Client: The target is Immunity protein 22 from Hymenobacter, possibly just one domain of it, and the binder is a 73-residue minibinder.

Target sequence: MANYMQVNVAELSWEEVKEHIYTLDGSLPDTYVLDVNCDDWYMWVDFINTNYKVVFRYTNEQEHEKIDFAAVLECWNNVDAENWPLARIFVGDIQIRCFFLAEDIIDGDIDPREFKKPDDHLQLIHYLTSISKLLGKQVVVLSEGTRIEDNNRFNPEPLLTIQQGGIWTSEYWL

Starting binder: MLVRGKFDDEIKEVEVKNPFELARAFKDIILEEKPKLVELSTVKDGKLYSIVGEKLDLLEFRKNAEKLFHKVQ

Predicted structure:
């Protein structure tokens, strides 16, 4: 649709950011990098394992301190209910969880209940910006249940878009 | 948590008490029966939490179930 008006997130107050992006409505927004390839995955995993505390599991009871990407590949190639990959990435005082949803998308989610102070937001922004720069790709944060259409258009519009030139939200969220 | 598969004029459901029971629910309702819609739901403090999806594969199903368990904590 014709509404492509965007606002630079740096121009928002903490109260606006908290109410607009980290809304306490029971939902868990998703983060995505779309159209990733195997090299992107290897770069992302190496970056996460190097720079952040991780709790990774792909079996029910065993937790690891690093993402084991070979285990993730095994899960994608051999669907087994007991191999249940999940990474919890600790970014300051918040968590980003990756579910390894598909080979061509780096997914995650956030929990608005964890965003209690401005620094929590800034830590997320730093993380997302680092990923965008690392991969040379757009990173988006979407309301839970956002539909991703064939041309990588989002319905509704993203809560955050990170790419070269800035960090943006839609005027409709304000 | 309840897992429901919606078909033309019937609903099949099973209760899942923990993430380990997800594999059975996926197999019994989604993989073998192939419903048109799948609903994951639970109630906490009188509020209904639910996620509805079409054509969920195992990873998407697990993600949605994990989100639902997390929301009610």
């Amino acid at each position: 649709m014709a509404n492509y008006m965007q606002v630079n997130v740096a121009e928002l107050s903490w109260e606006e950011v908290k109410e607009h992006i980290y809304t306490l409505d029971g939902s868990l927004p998703d983060t995505y990098v779309l159209d990733v390839n195997c090299d992107d995955w290897y770069m992302w995993v190496d970056f996460i394992n190097t720079n952040y505390k991780v709790v990774f599991r792909y079996t029910n009871e065993q937790e690891h301190e690093k993402i084991d990407f070979a285990a993730v590949l095994e899960c994608w190639n051999n669907v087994d209910a007991e191999n249940w990959p999940l990474a919890r990435i600790f970014v300051g005082d918040i968590q980003i969880r990756c579910f390894f949803l598909a080979e061509d998308i780096i997914d995650g989610d956030i929990d608005p209940r964890e965003f209690k102070k401005p620094d929590d937001h800034l830590q997320l922004i730093h993380y997302l910006t680092s990923i965008s720069k690392l991969l040379g790709k757009q990173v988006v944060v979407l309301s839970e249940g956002t539909r991703i259409e064939d041309n990588n258009r989002f319905n509704p519009e993203p809560l955050l878009t990170i790419q070269q030139g800035g960090i943006w939200t839609s005027e409709y969220w304000l | 948590m309840l897992v429901r598969g919606k078909f033309d004029d019937e609903i099949k459901e099973v209760e899942v008490k923990n993430p380990f029971e997800l594999a059975r629910a996926f197999k019994d309702i989604i993989l073998e029966e192939k419903p048109k819609l799948v609903e994951l739901s639970t109630v906490k403090d009188g509020k209904l939490y639910s996620i509805v999806g079409e054509k969920l594969d195992l990873l998407e199903f697990r993600k949605n179930a994990e989100k639902l368990f997390h929301k009610v904590q």

What is the site like?

Consultant: It spans several strands and loops. The target's Trp84, Phe99, Leu101 and Leu28 offer hydrophobic surface, with charged residues such as Arg57, Asp30, Asp109 and Asp111 alongside. The binder meets it mainly with its second helix, helped by the first. All structures and binding effects here are model predictions, so none should be taken as an experimental finding.

Client: The first round makes H70F in the starting design. What happens?

Consultant: Predicted binding is far weaker. The binder's His70 lies against the target's Leu28 and Arg97, hydrogen-bonds to Asp111, and uses its backbone to bond to Arg113. Phenylalanine keeps a ring but cannot hydrogen-bond through it, a likely cost beside an aspartate. The variant has no reliable placement on the target, so that is an inference from the old contacts.

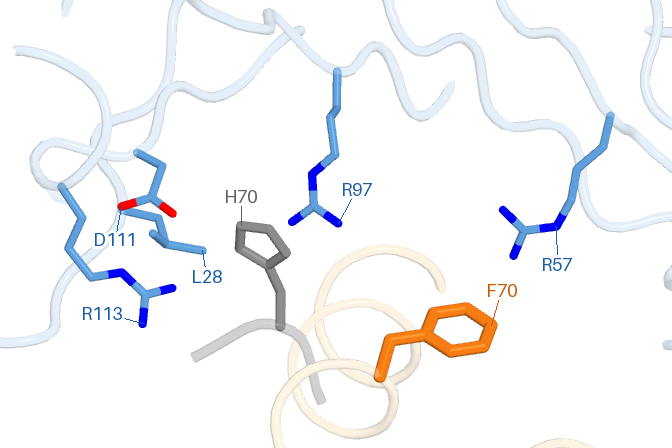
H70F overlaid on the earlier pose near Leu28, Arg97, Asp111 and Arg113, with the old side chain gray, the new one orange and target residues blue. These views use one predicted model apiece and draw its polar contacts as dashes; the text follows the consensus of the predictions, so the two can differ.

Client: What about E66R?

Consultant: It weakens predicted binding. The binder's Glu66 forms a salt bridge with the target's Arg57, hydrogen-bonds to Trp84 and rests against Phe99. The variant's position is uncertain, but reversing the charge would put like charges together and remove the acceptor for the tryptophan's ring NH.

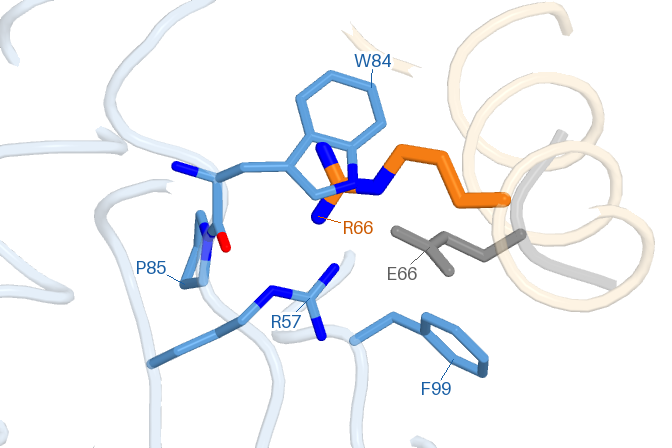
E66R overlaid on the earlier pose, with the target's Arg57, Trp84 and Phe99.

Client: And H70E?

Consultant: Binding is predicted to be weaker, and no dependable pose emerges. Glutamate might seem to suit the target's Arg97, but it would also bring negative charge up to Asp111. Like phenylalanine, it would ordinarily have no side-chain hydrogen to donate to that aspartate.

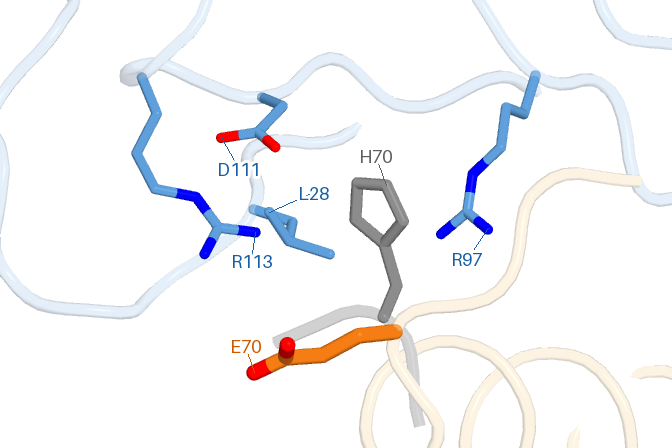
E70 from the H70E substitution overlaid on the earlier pose, near the target's Leu28, Arg97, Asp111 and Arg113.

Client: How does K71Y fare?

Consultant: The prediction is for weaker binding. The binder's Lys71 runs along the target's Leu28 and pairs with Glu144, while its backbone bonds to Arg113. Tyrosine could in principle keep the backbone bond, so the missing charge is a likelier cause, though the new arrangement is unresolved.

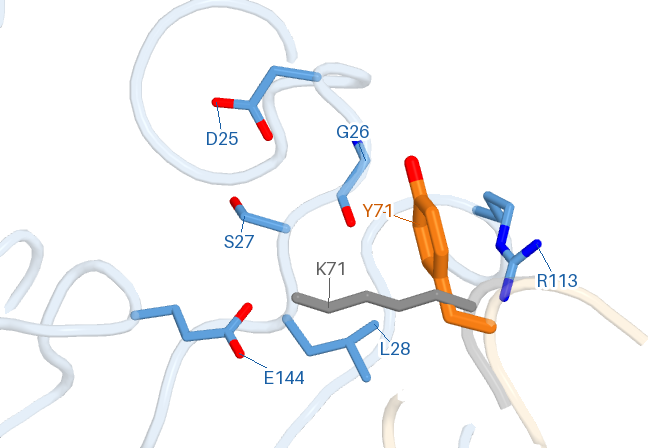
K71Y overlaid on the earlier pose, with the target's Leu28, Arg113 and Glu144.

Client: What does K67L do?

Consultant: It also comes out with weaker predicted binding. The binder's Lys67 makes salt bridges with the target's Asp30 and Asp109, hydrogen-bonds to the backbone of Leu28 and touches Glu144. There is no trustworthy structure for the variant, but leucine can supply none of those polar interactions and would probably leave the acids without a partner.

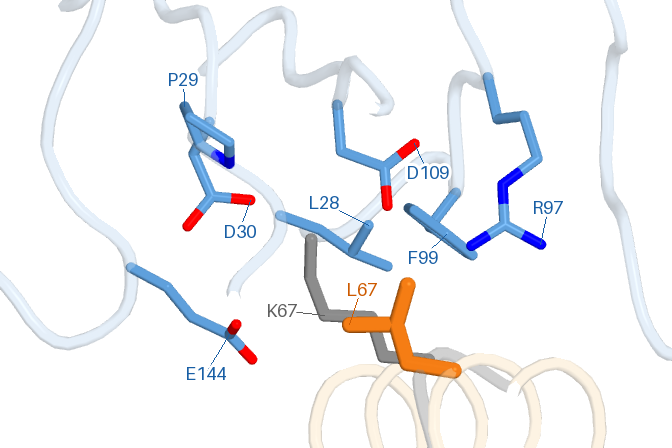
K67L overlaid on the earlier pose, among the target's Leu28, Asp30, Asp109 and Glu144.

Client: And K67R, at the same position?

Consultant: Predicted binding is weaker here too, and the placement is again doubtful. Arginine keeps the positive charge, so charge alone seems insufficient. Lysine's compact amino group may fit between the target's aspartates and the Leu28 backbone in a way that a broad, flat guanidinium cannot.

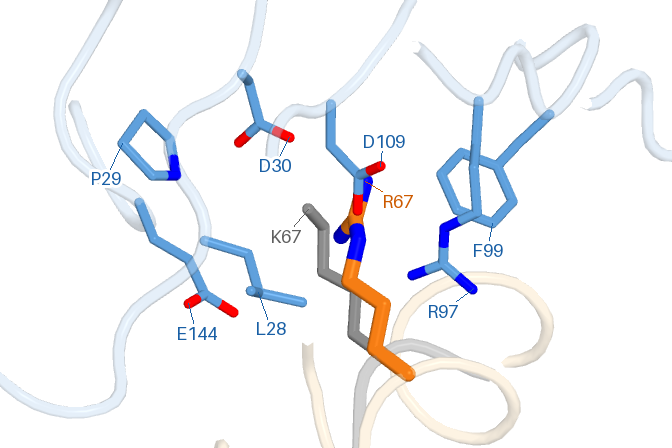
K67R overlaid on the earlier pose, with the target's Leu28, Asp30 and Asp109.

Client: What comes of L58V?

Consultant: The modelled binding weakens. The binder's Leu58 nestles against the target's Val79, Ala81 and Trp84. Valine is shorter, so it may fall short of that hydrophobic patch, and its branching near the backbone suits a helix less well. Without a settled pose, those explanations cannot be separated.

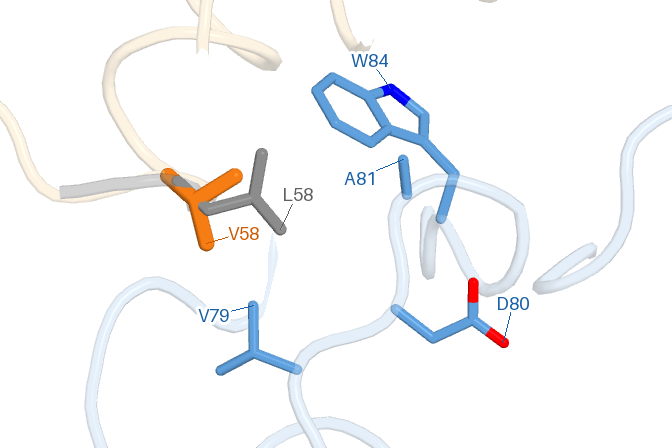
L58V overlaid on the earlier pose, beside the target's Val79, Ala81 and Trp84.

Client: How about F61W?

Consultant: Weaker binding is predicted. The binder's Phe61 only grazes the target's Trp84, and the variant cannot be placed with confidence, so the contacts do not explain this. The larger ring might disturb the binder's own packing.

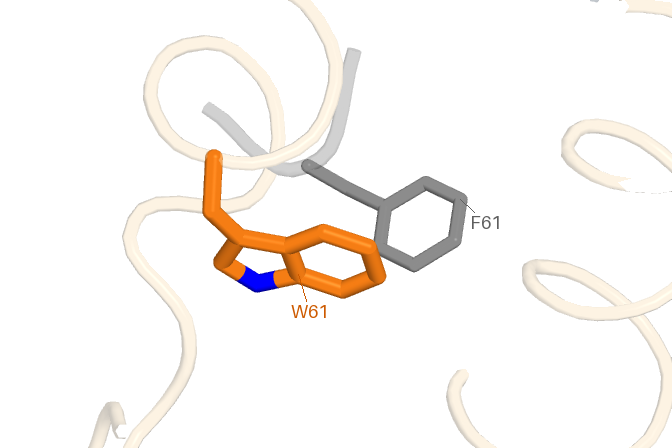
F61W overlaid on the earlier pose, with no target residue close enough to draw.

Client: What is the result for R62Q?

Consultant: Predicted binding is about the same. The binder's Arg62 hydrogen-bonds to the backbone of the target's Asn83 and leans on Trp84 and Pro85. Glutamine retains only the Trp84 contact, while the binder's Lys63 gains a salt bridge with the target's Asp30 and a hydrogen bond to Tyr32. Those gains may offset the losses. The substitution is not kept.

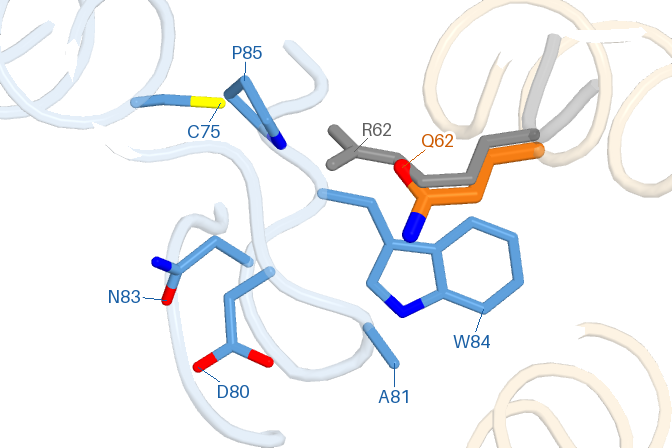
R62Q, with the target's Asn83, Trp84 and Pro85.

Client: And E60D?

Consultant: It leaves predicted binding essentially unchanged. The binder's Glu60 just brushes the target's Leu101, and the shorter aspartate makes no consistent contact, so there seems little to lose. The starting design remains the current lead.

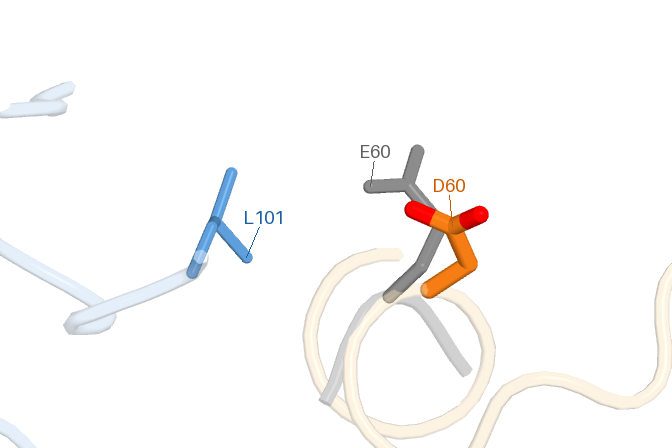
E60D, with the target's Leu101.

Client: What happens with L22M?

Consultant: Predicted binding becomes weaker. Leu22, on the binder's first helix, sits against the target's Trp84. Methionine is also hydrophobic, but it is unbranched and more flexible, and may hold that surface less snugly. This is tentative, as the variant's pose is unclear.

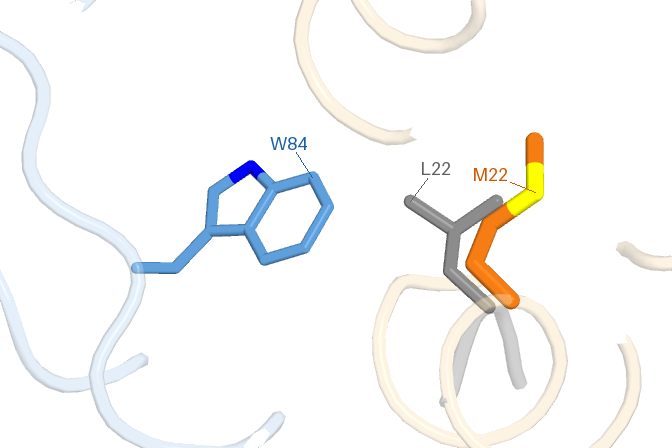
L22M overlaid on the earlier pose, next to the target's Trp84.

Client: What about R62K?

Consultant: That gives weaker predicted binding, with no convincing placement. Losing arginine's bond to the target's Asn83 cannot be the whole reason, because glutamine loses it without a net cost. Perhaps the flat ends of arginine and glutamine sit better on Trp84 than lysine's tip does, but the contacts do not settle it.

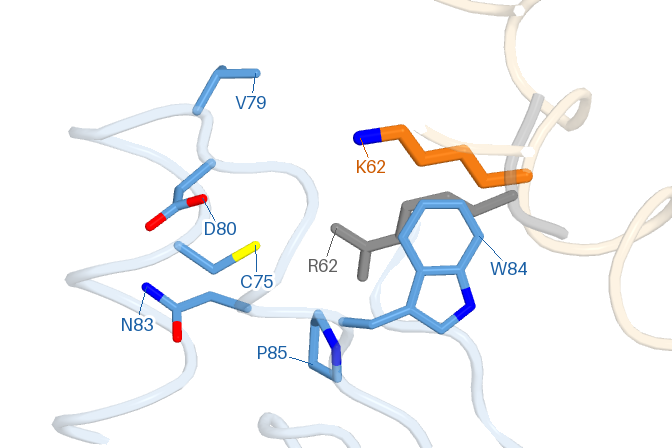
R62K overlaid on the earlier pose, with the target's Asn83, Trp84 and Pro85.

Client: And K67W?

Consultant: Binding is predicted to be far weaker. Tryptophan removes the charge that serves the target's Asp30 and Asp109 and brings a bulky ring into their space. With no firm pose, crowding is an inference, but it fits the pattern: leucine lacks the charge, arginine has another shape, and tryptophan differs in both.

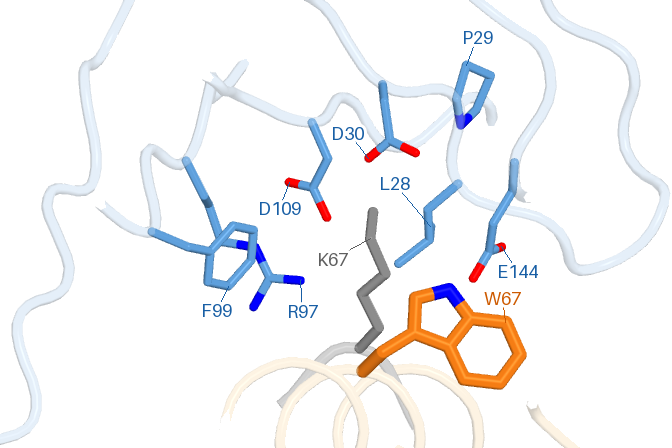
K67W overlaid on the earlier pose, among the target's Leu28, Asp30, Asp109 and Glu144.

Client: How does L59R turn out?

Consultant: Predicted binding is stronger. The binder's Leu59 contacts only the target's Leu101. Arginine keeps that contact, adds one with Trp76, hydrogen-bonds to the backbones of both and forms a salt bridge with Glu103. Its long stem apparently does leucine's job while its charged end reaches polar groups that leucine cannot use. This design becomes the current lead.

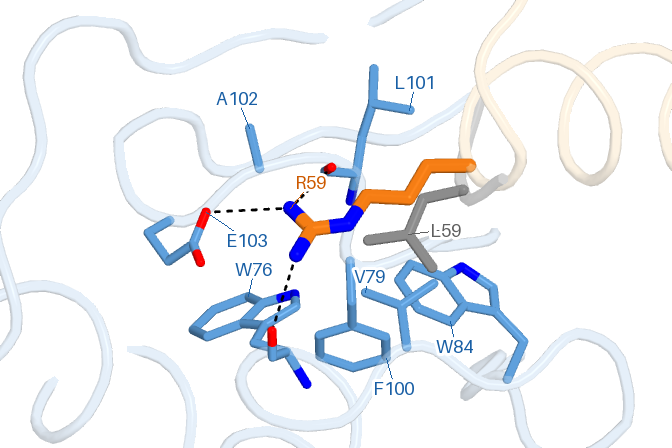
L59R, with the target's Trp76, Leu101 and Glu103.

Client: What does H70F do in the current lead?

Consultant: It makes predicted binding weaker, and this time there is a pose to inspect. Phenylalanine lies against the target's Leu28, Gln95, Arg97 and Asp111, but the hydrogen bonds to Asp111 and Arg113 are gone. The binder's Arg59 also loses its bond to the Trp76 backbone. The ring seems to fit without replacing histidine's polar interactions, so His70 stays.

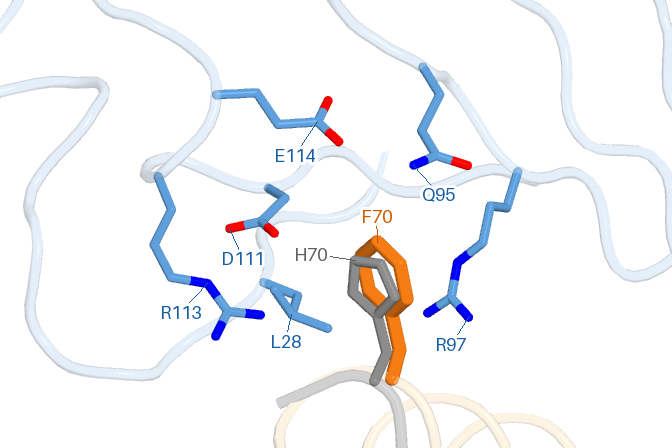
H70F, with the target's Leu28, Gln95, Arg97, Asp111 and Arg113.

Client: And R59S?

Consultant: The computed binding is far weaker than the current lead's. The variant's placement is unreliable, but serine is probably too short either to reach the target's Glu103 and Trp76 or to cover Leu101 as leucine and arginine do. Polarity without reach does not appear to serve here.

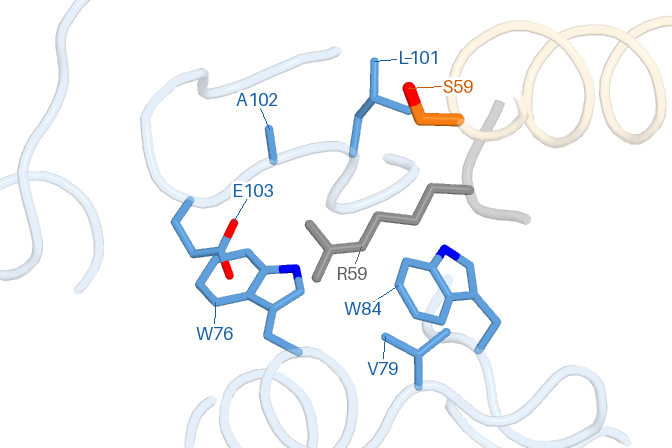
R59S overlaid on the earlier pose, with the target's Trp76, Leu101 and Glu103.

Client: What about A23E?

Consultant: There is no real change in predicted binding. The binder's Ala23 touches the target's Ala81, whereas glutamate lies against Glu82, a like charge. Elsewhere the binder's Lys63 gains a salt bridge to the target's Asp30, and Lys67 turns its simple contact with Glu144 into a salt bridge. These effects may cancel, and the current lead keeps alanine.

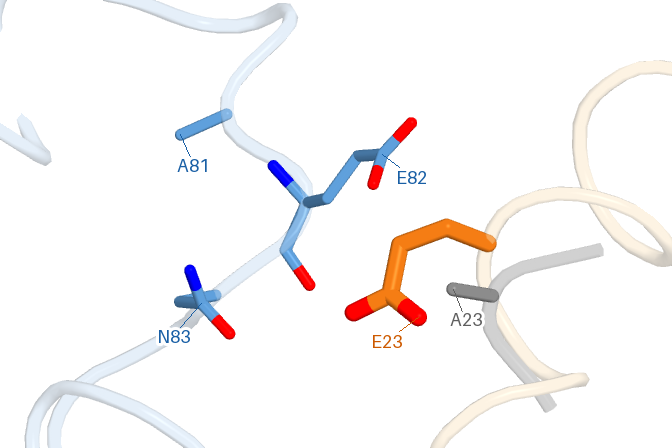
A23E, with the target's Ala81, Glu82 and Asn83.

Client: What does Q73D do?

Consultant: Predicted binding is far stronger, and this becomes the current lead. The binder's last residue only skims the target's Arg113, whether it is glutamine or aspartate. The changes lie elsewhere: the binder's Phe20 now rests on the target's Arg57 and Trp84, and its Arg24 forms a salt bridge with Glu82. The binder's Ala23 leaves Ala81, and its Lys67 leaves Glu144.

An acid near the target's Arg113 could be electrostatically favorable, and the first helix seems to settle differently. The local contacts, however, do not explain so large a gain.

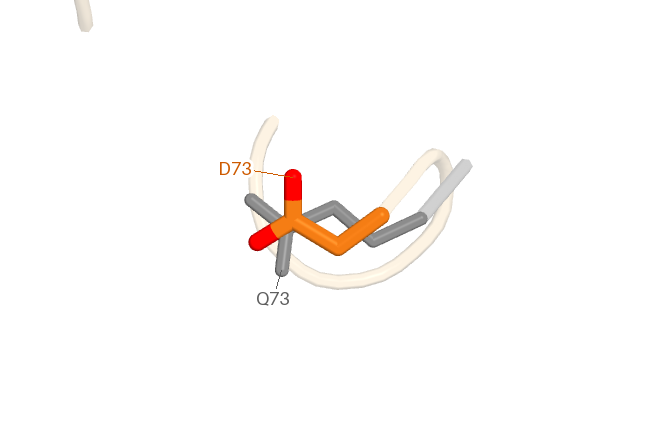
Q73D, with no target residue close enough to draw.

Client: Which design is best overall?

Consultant: The one carrying L59R and Q73D. Its predicted binding is far stronger than the starting design's, and its interface is modelled with confidence.

Final binder: MLVRGKFDDEIKEVEVKNPFELARAFKDIILEEKPKLVELSTVKDGKLYSIVGEKLDLREFRKNAEKLFHKVD

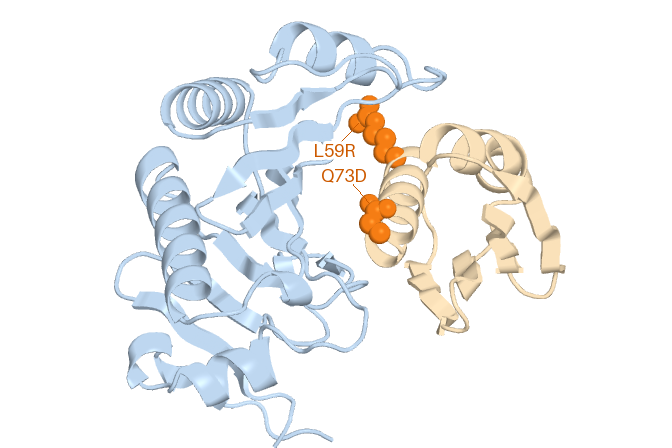
The final complex, with the target pale blue, the binder pale orange and the side chains changed by L59R and Q73D as orange spheres.

Client: So what does this target want from a binder?

Consultant: The predictions favor a helix that combines hydrophobic contact with well-fitted polar groups. On the binder, that means arginine at 59 to cover the target's Leu101 and reach Trp76 and Glu103, and glutamate at 66 for Arg57 and Trp84. It also means lysine at 67 for Asp30 and Asp109, histidine at 70 for Asp111, and lysine at 71 for Glu144.

Around the target's Trp84, they favor keeping the binder's Leu22, Leu58 and Phe61, with arginine or glutamine at 62. The final model adds contacts from the binder's Phe20 and Arg24, though neither is varied directly. Aspartate is favored at 73 for reasons that remain unclear, while 23 and 60 tolerate the acidic substitutions tried.

They argue against reversing the charge at 66, putting a small side chain at 59, or trading the polar residues at 67, 70 and 71 for hydrophobic or aromatic ones. Even swaps that keep the charge, K67R and R62K, weaken predicted binding, so shape appears to matter alongside charge.